# Minibinder design review: a putative gamma-glutamylcyclotransferase from Methanocella

This site on a putative gamma-glutamylcyclotransferase from Methanocella mixes nonpolar side chains with charged groups and exposed backbone. A binder has to cover the greasy parts without stripping water from polar atoms that it cannot pair. All structures and outcomes described here are model predictions, not experimental results.

Target sequence: MSGISSDVFNVFVYGTLMDRARLNSLIKRIPEMHPAKVSGYRQFYDESVGYQNAERDEGSSIRGVLLSGITAQELRTLDHYEGIGEGLYRRVKVRAFTLDKKSWAEAFMYVKN

Starting binder sequence: QEYLSEEEIKEFVREIKEQFREQTDPAIERAAKEGNEEAREGAIRAQKNYLENMESFEESALDFLERLARGELTPEELASVNN

Computed backbone of the complex, before any changes:
């Protein structure tokens, strides 16, 4: 059982946040990264924002990276980068399967509003 | 605990890159047909940046695998492996 101030989170990313240099510039470290898959969604290039996006699509999956051990402060930084405050993206909860650890993890994923 | 092999990592990255090209090539083509140069250049830049990000991810994943095999993981990485 975790407390709010001590909680760490998993974030599944499939776009620009997969870039180590970008992660380091945003949160000042390179977090633990695991190749992973999320089922029930499809990835697409969204011309309206010029970035990758995701939408629910049974029978589809997204290949990407699970970022583990993300702190609440780091999560807020990533939210800002994804434009949560401007309503551009929202966080959804997903189950990601880590391909290297062969295990499931709950994670946040950013999808376009 | 099992990890992706070098071959599996390369295939994972190859599949991601292929899927992204399948999504962005039509957008580039559509923008060209519509005479929308800004959209065309944006889609080309997005594709290039994404493919470069995947190559960087691949390099790091292969480096991790090599260091794991040589017993050279950092204490932080060792903690995550034994978790």
């Amino acid at each position: 059982m975790s407390g709010i101030s001590s909680d760490v989170f998993n974030v599944f990313v499939y776009g620009t946040l997969m870039d180590r240099a970008r992660l380091n510039s945003l949160i000042k470290r390179i977090p633990e990264m695991h190749p992973a898959k999320v089922s029930g969604y499809r990835q697409f290039y969204d011309e309206s924002v010029g970035y990758q996006n995701a939408e629910r699509d049974e029978g589809s999956s997204i290949r990407g990276v699970l970022l583990s051990g993300i702190t609440a402060q780091e999560l807020r930084t990533l939210d800002h980068y994804e434009g949560i405050g401007e309503g551009l993206y929202r966080r959804v909860k997903v189950r990601a399967f880590t391909l290297d650890k062969k295990s499931w993890a709950e994670a946040f994923m950013y999808v376009k509003n | 605990q099992e990890y992706l092999s070098e071959e599996e990592i390369k295939e994972f990255v190859r599949e991601i890159k292929e899927q992204f090209r399948e999504q962005t090539d039509p957008a580039i083509e559509r923008a060209a047909k519509e005479g929308n140069e800004e959209a065309r250049e944006g889609a080309i830049r997005a594709q290039k940046n994404y493919l470069e990000n995947m190559e960087s991810f691949e390099e790091s994943a292969l480096d991790f695998l090599e260091r794991l095999a040589r017993g050279e993981l950092t204490p932080e990485e060792l903690a995550s492996v034994n978790n």

The 83-residue binder meets the target mainly through its first two helices. Each round edits the incumbent, meaning the best design so far, and is judged against it.

## The N-terminal loop and the patch around target P35

Round 1 makes the edit L4→I, which is predicted to be tolerated, with no real change in binding. From the binder's N-terminal loop, L4 rests against target P35, L99 and D100. Isoleucine loses L99, while binder Y3 gains packing and a hydrogen bond with target D100, perhaps in compensation. The incumbent stays.

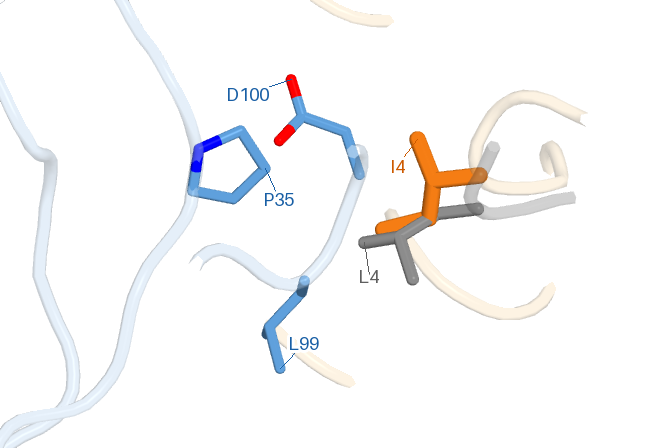
L4→I beside target P35, L99 and D100, with the old side chain gray, the new one orange and target residues blue. Throughout, dashed lines are the polar contacts of just the one model drawn; only those that persist from model to model count as bonds in the text.

In round 2, L4→Q scores below the incumbent and is dropped. The variant cannot be placed reliably on the target, so its contacts are unknown. A polar amide is probably a poor substitute for leucine against target P35 and L99.

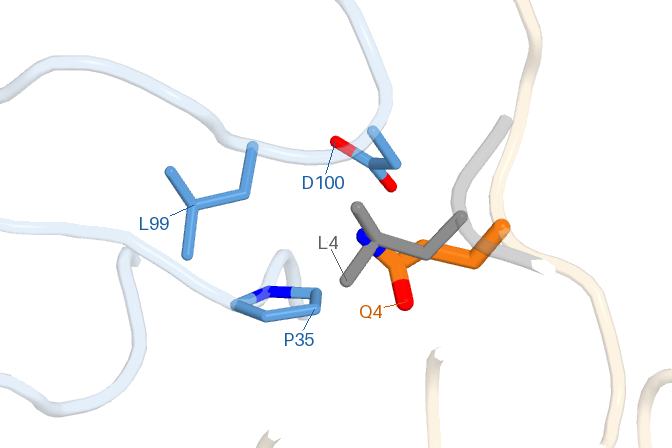
L4→Q with target P35, L99 and D100.

Round 3 tries Q1→P, and computed binding stays about level. The binder's first residue only grazes target K101, and proline makes no lasting contact, so there seems little to lose here. The edit is not kept.

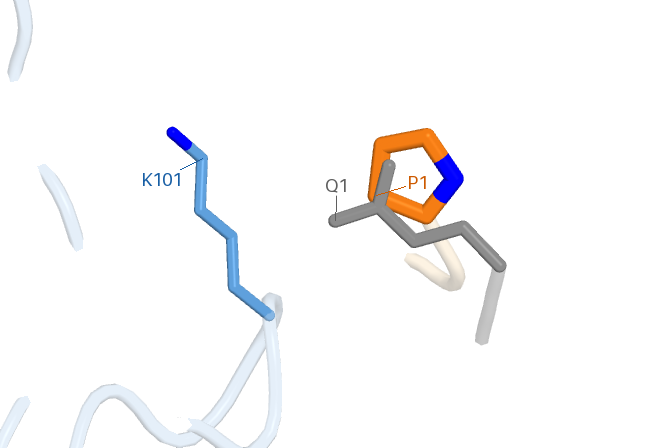
Q1→P near target K101.

With L4→N in round 4, the design is predicted to bind worse, and leucine remains. No dependable bound arrangement emerges. Asparagine is close to leucine in size, which suggests that the patch at target P35 and L99 needs nonpolar surface as well as volume.

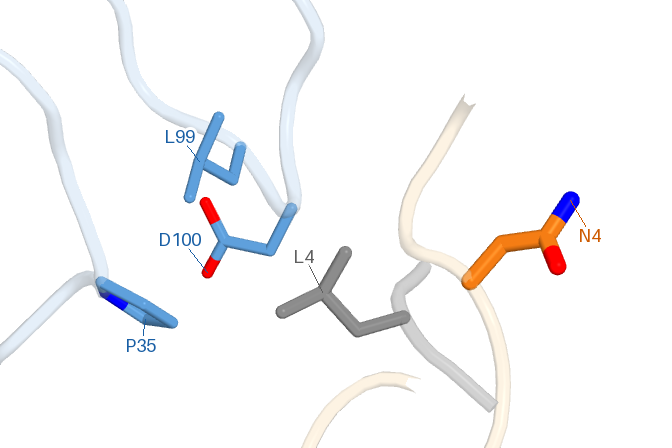
L4→N, laid onto the earlier design's pose, with target P35, L99 and D100.

Round 5 combines F12→K and A43→G; computed binding goes down sharply, and both are discarded. In the incumbent, F12 of helix 1 covers target P35, R63, G64 and L99, while A43 of helix 2 touches target Y45. The variant's placement is uncertain. Lysine would bring positive charge beside an arginine, and glycine could loosen the helix, but this round cannot apportion the blame.

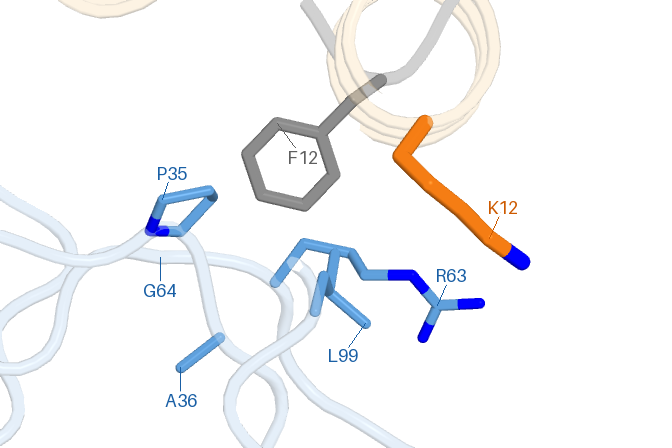
F12→K among target P35, A36, R63, G64 and L99.

## Helix 1 along the target's strands

A27→Y, in round 6, scores about the same as the incumbent and is not adopted. Binder A27 touches target Y45 and E47, whereas tyrosine meets only E47. The much larger side chain apparently finds no extra surface worth covering.

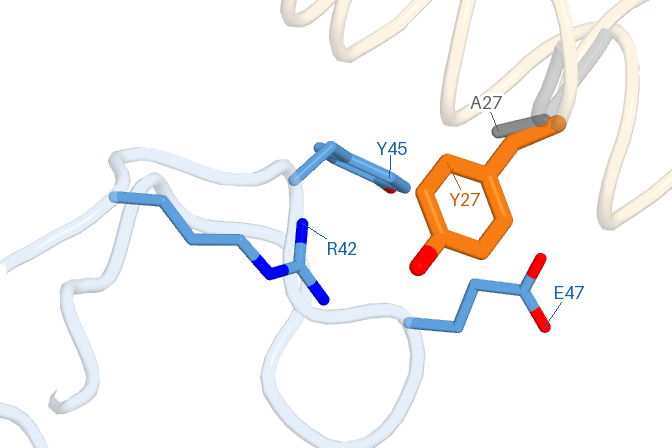
A27→Y with target R42, Y45 and E47, the old binder laid onto the new pose.

Round 7 introduces Q23→I, which is predicted to be advantageous and gives a new incumbent. Binder Q23 hydrogen-bonds to the backbone of target Q43 and leans on F44. Isoleucine gives up that bond but lies across target Q43, F44 and Y45, and this broader nonpolar coverage plausibly explains the gain. Nearby bonds also shift: binder Y50 loses its hydrogen bond to target Q43, while binder Q19 gains bonds to that residue and to the backbone of target R63.

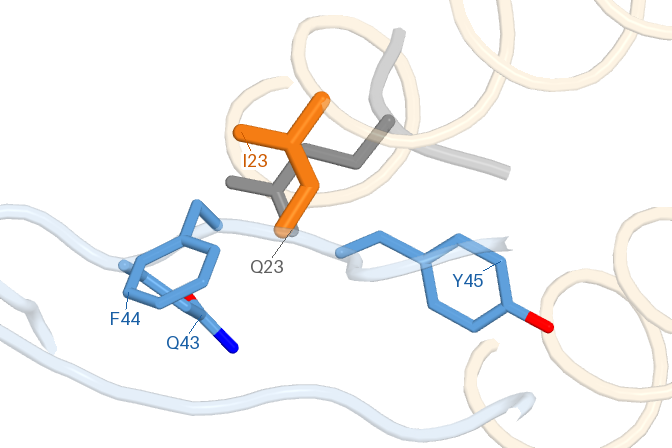
Q23→I beside target Q43, F44 and Y45.

In round 8, F12→V scores far below the incumbent and is rejected. The incumbent's ring sits against target P35, G64 and L99; with valine, no trustworthy complex is obtained. Because valine is also nonpolar, this single edit suggests that the position needs phenylalanine's reach or flat face. Losing the ring could also have been enough to explain round 5.

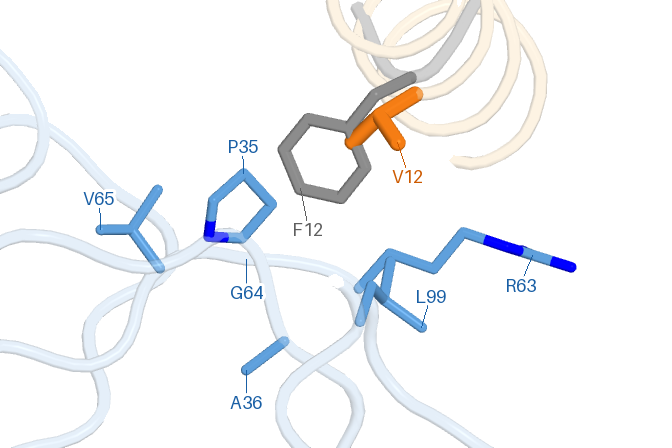
F12→V among target P35, R63, G64, V65 and L99.

## The helices opposite target D19, R20 and R63

Round 9 makes the edit A61→S, and computed binding goes up by a large margin, so the serine is carried forward. On helix 2, A61 hardly reaches target R20. The new hydroxyl hydrogen-bonds to that arginine, and neighbouring binder S60 now does too, probably helping to hold a flexible charged group in place. Elsewhere, binder Y50 regains its bond to target Q43, binder Q19 loses the bonds gained in round 7, and binder A27 leaves target E47. The benefit may therefore include a wider resettling of the interface.

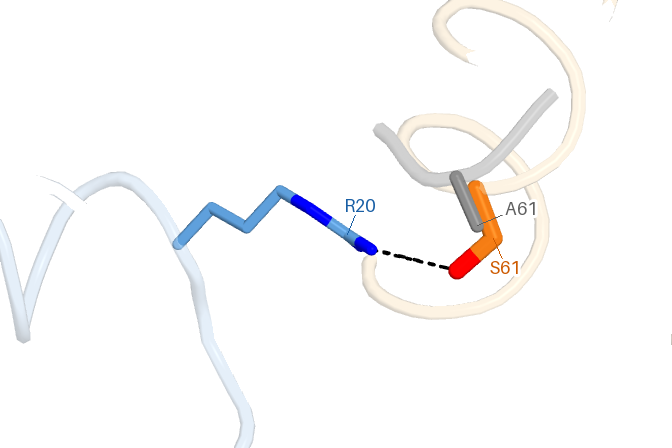
A61→S next to target R20.

Round 10 pairs Q19→D with S56→R. The result is predicted to bind better and becomes the incumbent. On helix 1, binder Q19 had a hydrogen bond to the backbone of target S61; aspartate instead forms a salt bridge with target R63. On helix 2, binder S56 only brushed target D19, with which arginine now forms a salt bridge. Both edits supply a complementary charge, and neither can be credited alone.

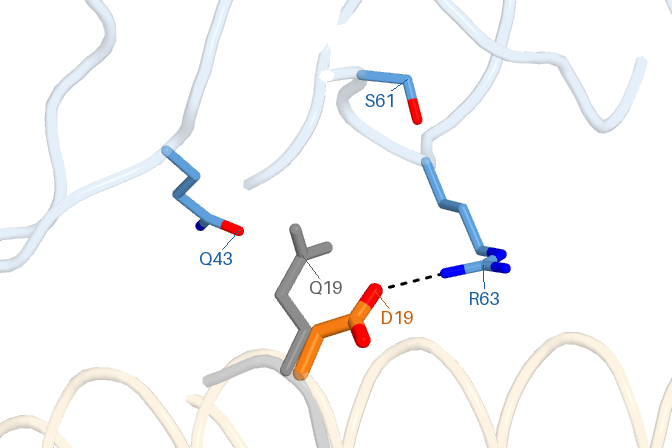
Binder Q19→D with target Q43, S61 and R63.

## The N-terminal loop beside target D100 and K101

Together, E2→N and L4→Y are predicted to be damaging in round 11, and neither is kept. Binder E2 lies against target K101, whereas asparagine just skims target D100. Tyrosine retains leucine's contacts with target P35 and D100 but misses L99. A new contact between binder S80 and target E32 evidently does not make up the difference.

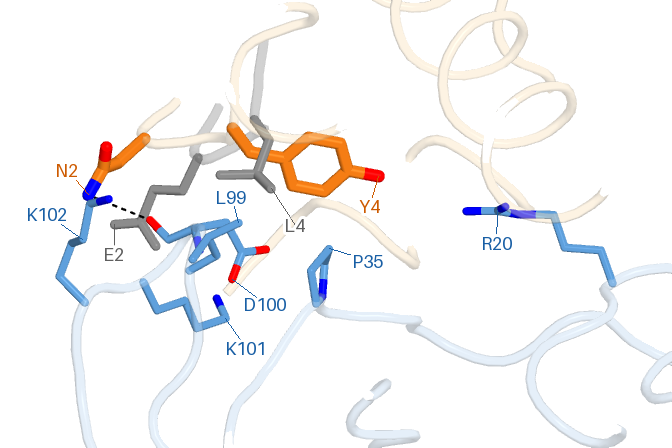
L4→Y and E2→N near target P35, L99, D100 and K101.

Round 12 tests E2→N alone, and it scores level with the incumbent, which stays. Asparagine again trades target K101 for a faint touch on D100. That points to L4→Y as the likely liability in round 11, perhaps because a rigid phenol fits the patch less well than leucine.

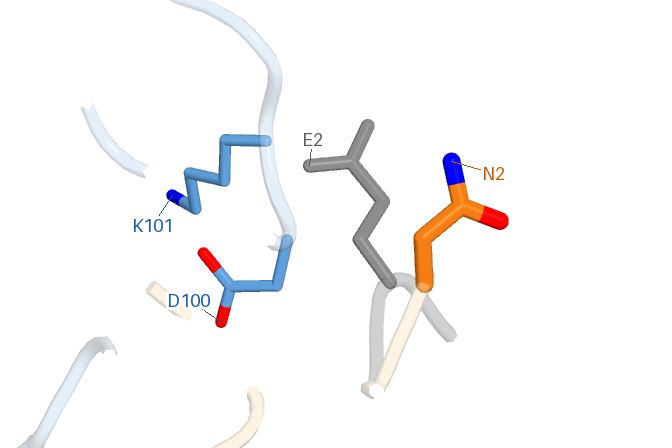
E2→N with target D100 and K101.

## Helix 2 over target M18 and R20

In round 13, F57→Y with N83→E leaves computed binding essentially unchanged, and the pair is set aside. Tyrosine preserves the contacts of binder F57 with target M18, M33 and V65. At the binder's C-terminus, glutamate replaces a marginal contact with target E32 by a salt bridge to target R29, and binder M54 picks up target G15. The added contacts bring no evident net benefit.

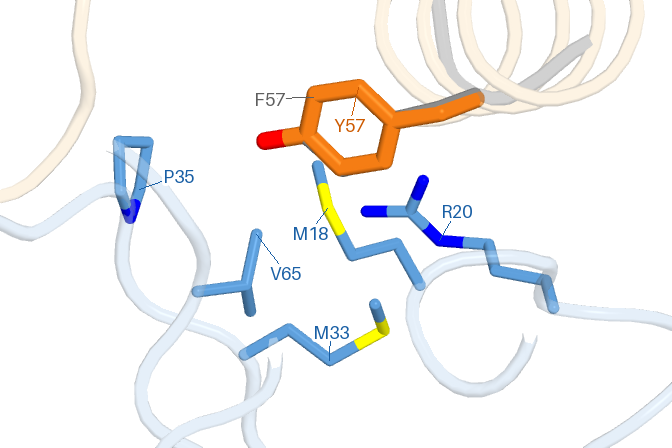
F57→Y among target M18, R20, M33, P35 and V65.

Round 14 tries F57→W, and computed binding goes down, so phenylalanine stays. Tryptophan still meets target M18 and V65 but touches P35 in place of M33. The bulkier indole may sit awkwardly in a space that accommodates a six-membered ring.

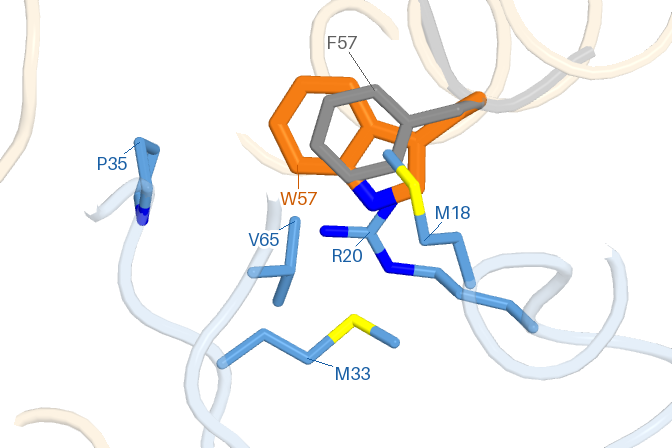
F57→W among target M18, R20, M33, P35 and V65.

S61→T is predicted to be tolerated in round 15, without displacing the incumbent. Threonine maintains serine's hydrogen bond to target R20, consistent with the hydroxyl being the useful feature at this binder position.

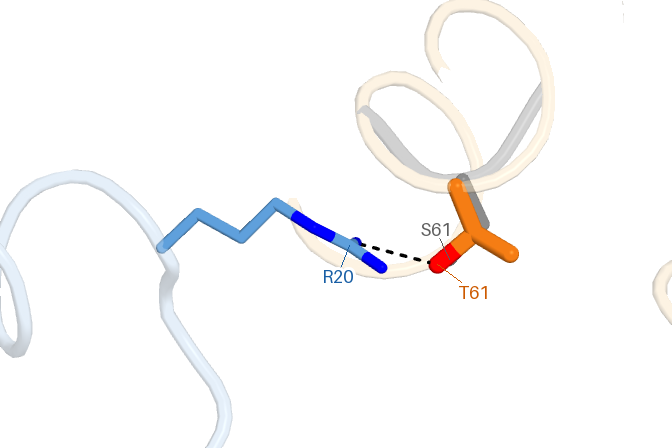
Binder S61→T next to target R20.

## The interface edges and the surface around target Y45

Round 16 makes the edit R30→Q, with no appreciable change in predicted binding. Binder R30, on helix 1, forms a salt bridge with target E47, while glutamine finds no stable partner. The bridge seems to contribute little, possibly because water competes for both charges. The incumbent keeps R30.

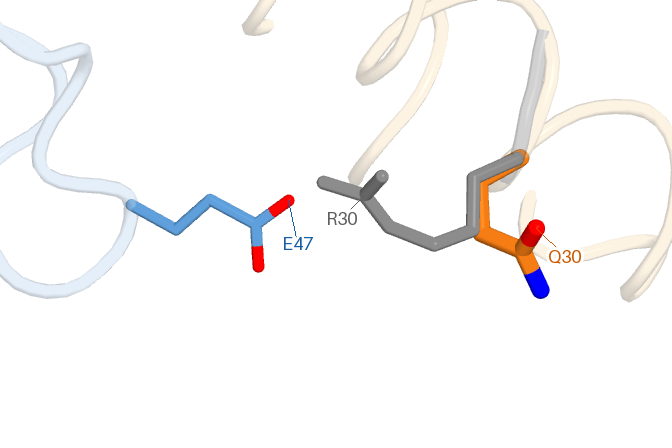
R30→Q near target E47.

E2→T scores on a par with the incumbent in round 17 and is not retained. The binder's packing against target K101 gives way to glancing contacts with D100 and K101, and binder M54 gains target G15. As in round 12, position 2 appears permissive.

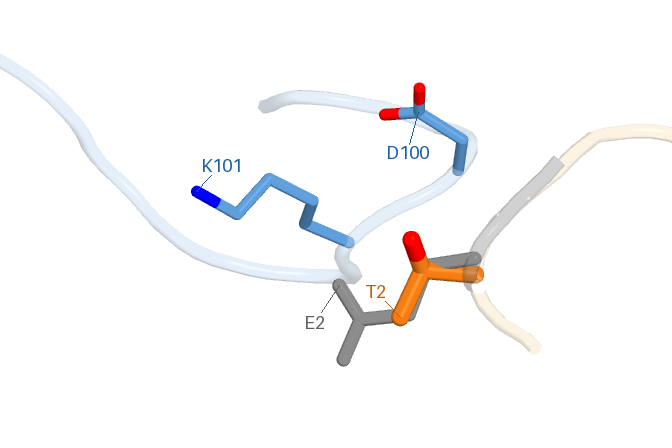
E2→T with target D100 and K101.

After A46→S in round 18, computed binding holds steady, and so does the incumbent. Serine keeps this helix 2 position against target Y45 and adds a hydrogen bond to the backbone of target G50. The bond may merely repay the cost of taking the hydroxyl out of water.

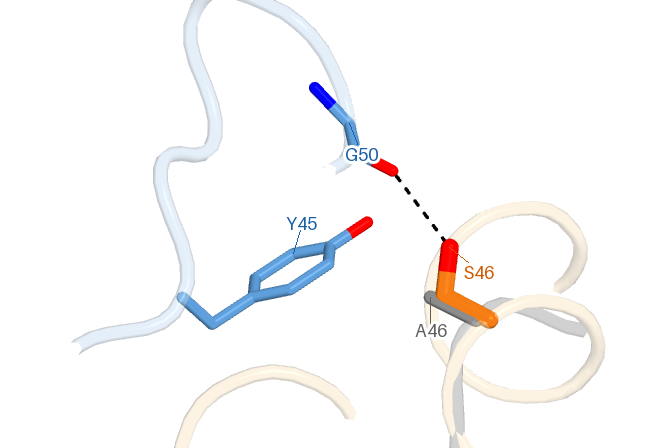
A46→S beside target Y45 and G50.

Round 19 combines E2→K and A46→N, and the design is predicted to bind about as well as the incumbent, which stands. Lysine gives up target K101 and scarcely meets D100. Asparagine stays against target Y45 and hydrogen-bonds to target Q52, but binder I23 loses its own contact with Y45. These changes may cancel, or each may be small.

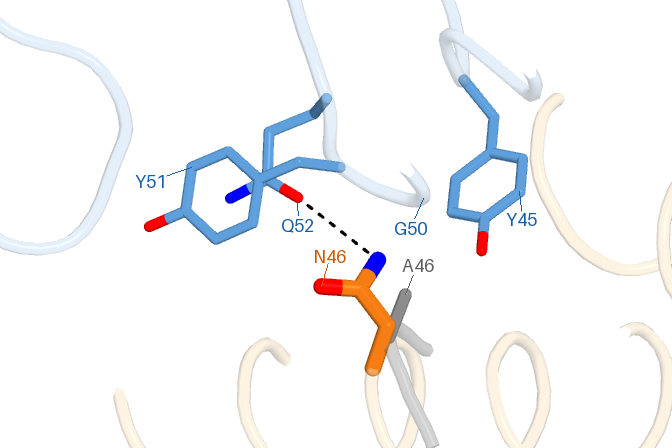
A46→N with target Y45, G50, Y51 and Q52.

## The whole interface

The best design is the incumbent from round 10, carrying Q19→D, Q23→I, S56→R and A61→S. It is predicted to bind far better than the starting design, and its interface is modelled with confidence.

Final binder sequence: QEYLSEEEIKEFVREIKEDFREITDPAIERAAKEGNEEAREGAIRAQKNYLENMERFEESSLDFLERLARGELTPEELASVNN

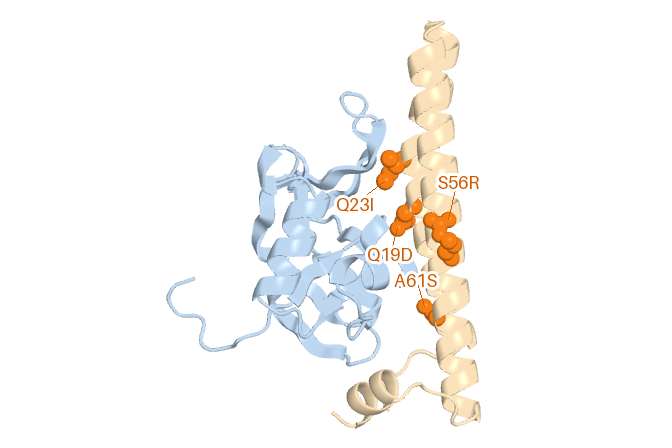
The final complex, with the target pale blue, the binder pale orange and side chains that differ from the start as orange spheres.

The predictions favor nonpolar side chains of well-matched size at the main packing sites. These are phenylalanine at binder position 12 and leucine or isoleucine at 4 around target P35, isoleucine at 23 across target Q43 to Y45, and phenylalanine, or probably tyrosine, at 57 over target M18, M33 and V65.

Around that core, they favor partners for particular charged groups. The clearest is a serine or threonine hydroxyl at binder position 61 for target R20. Aspartate at 19 and arginine at 56, facing target R63 and D19 respectively, are supported as a pair. Binder positions 1, 2, 27, 30 and 46 accept the substitutions tried, and an extra hydrogen bond or salt bridge does not by itself promise better computed binding.

The predictions argue against polar amides, and probably tyrosine, at binder position 4, against tryptophan at 57, and most strongly against giving up the phenylalanine at 12.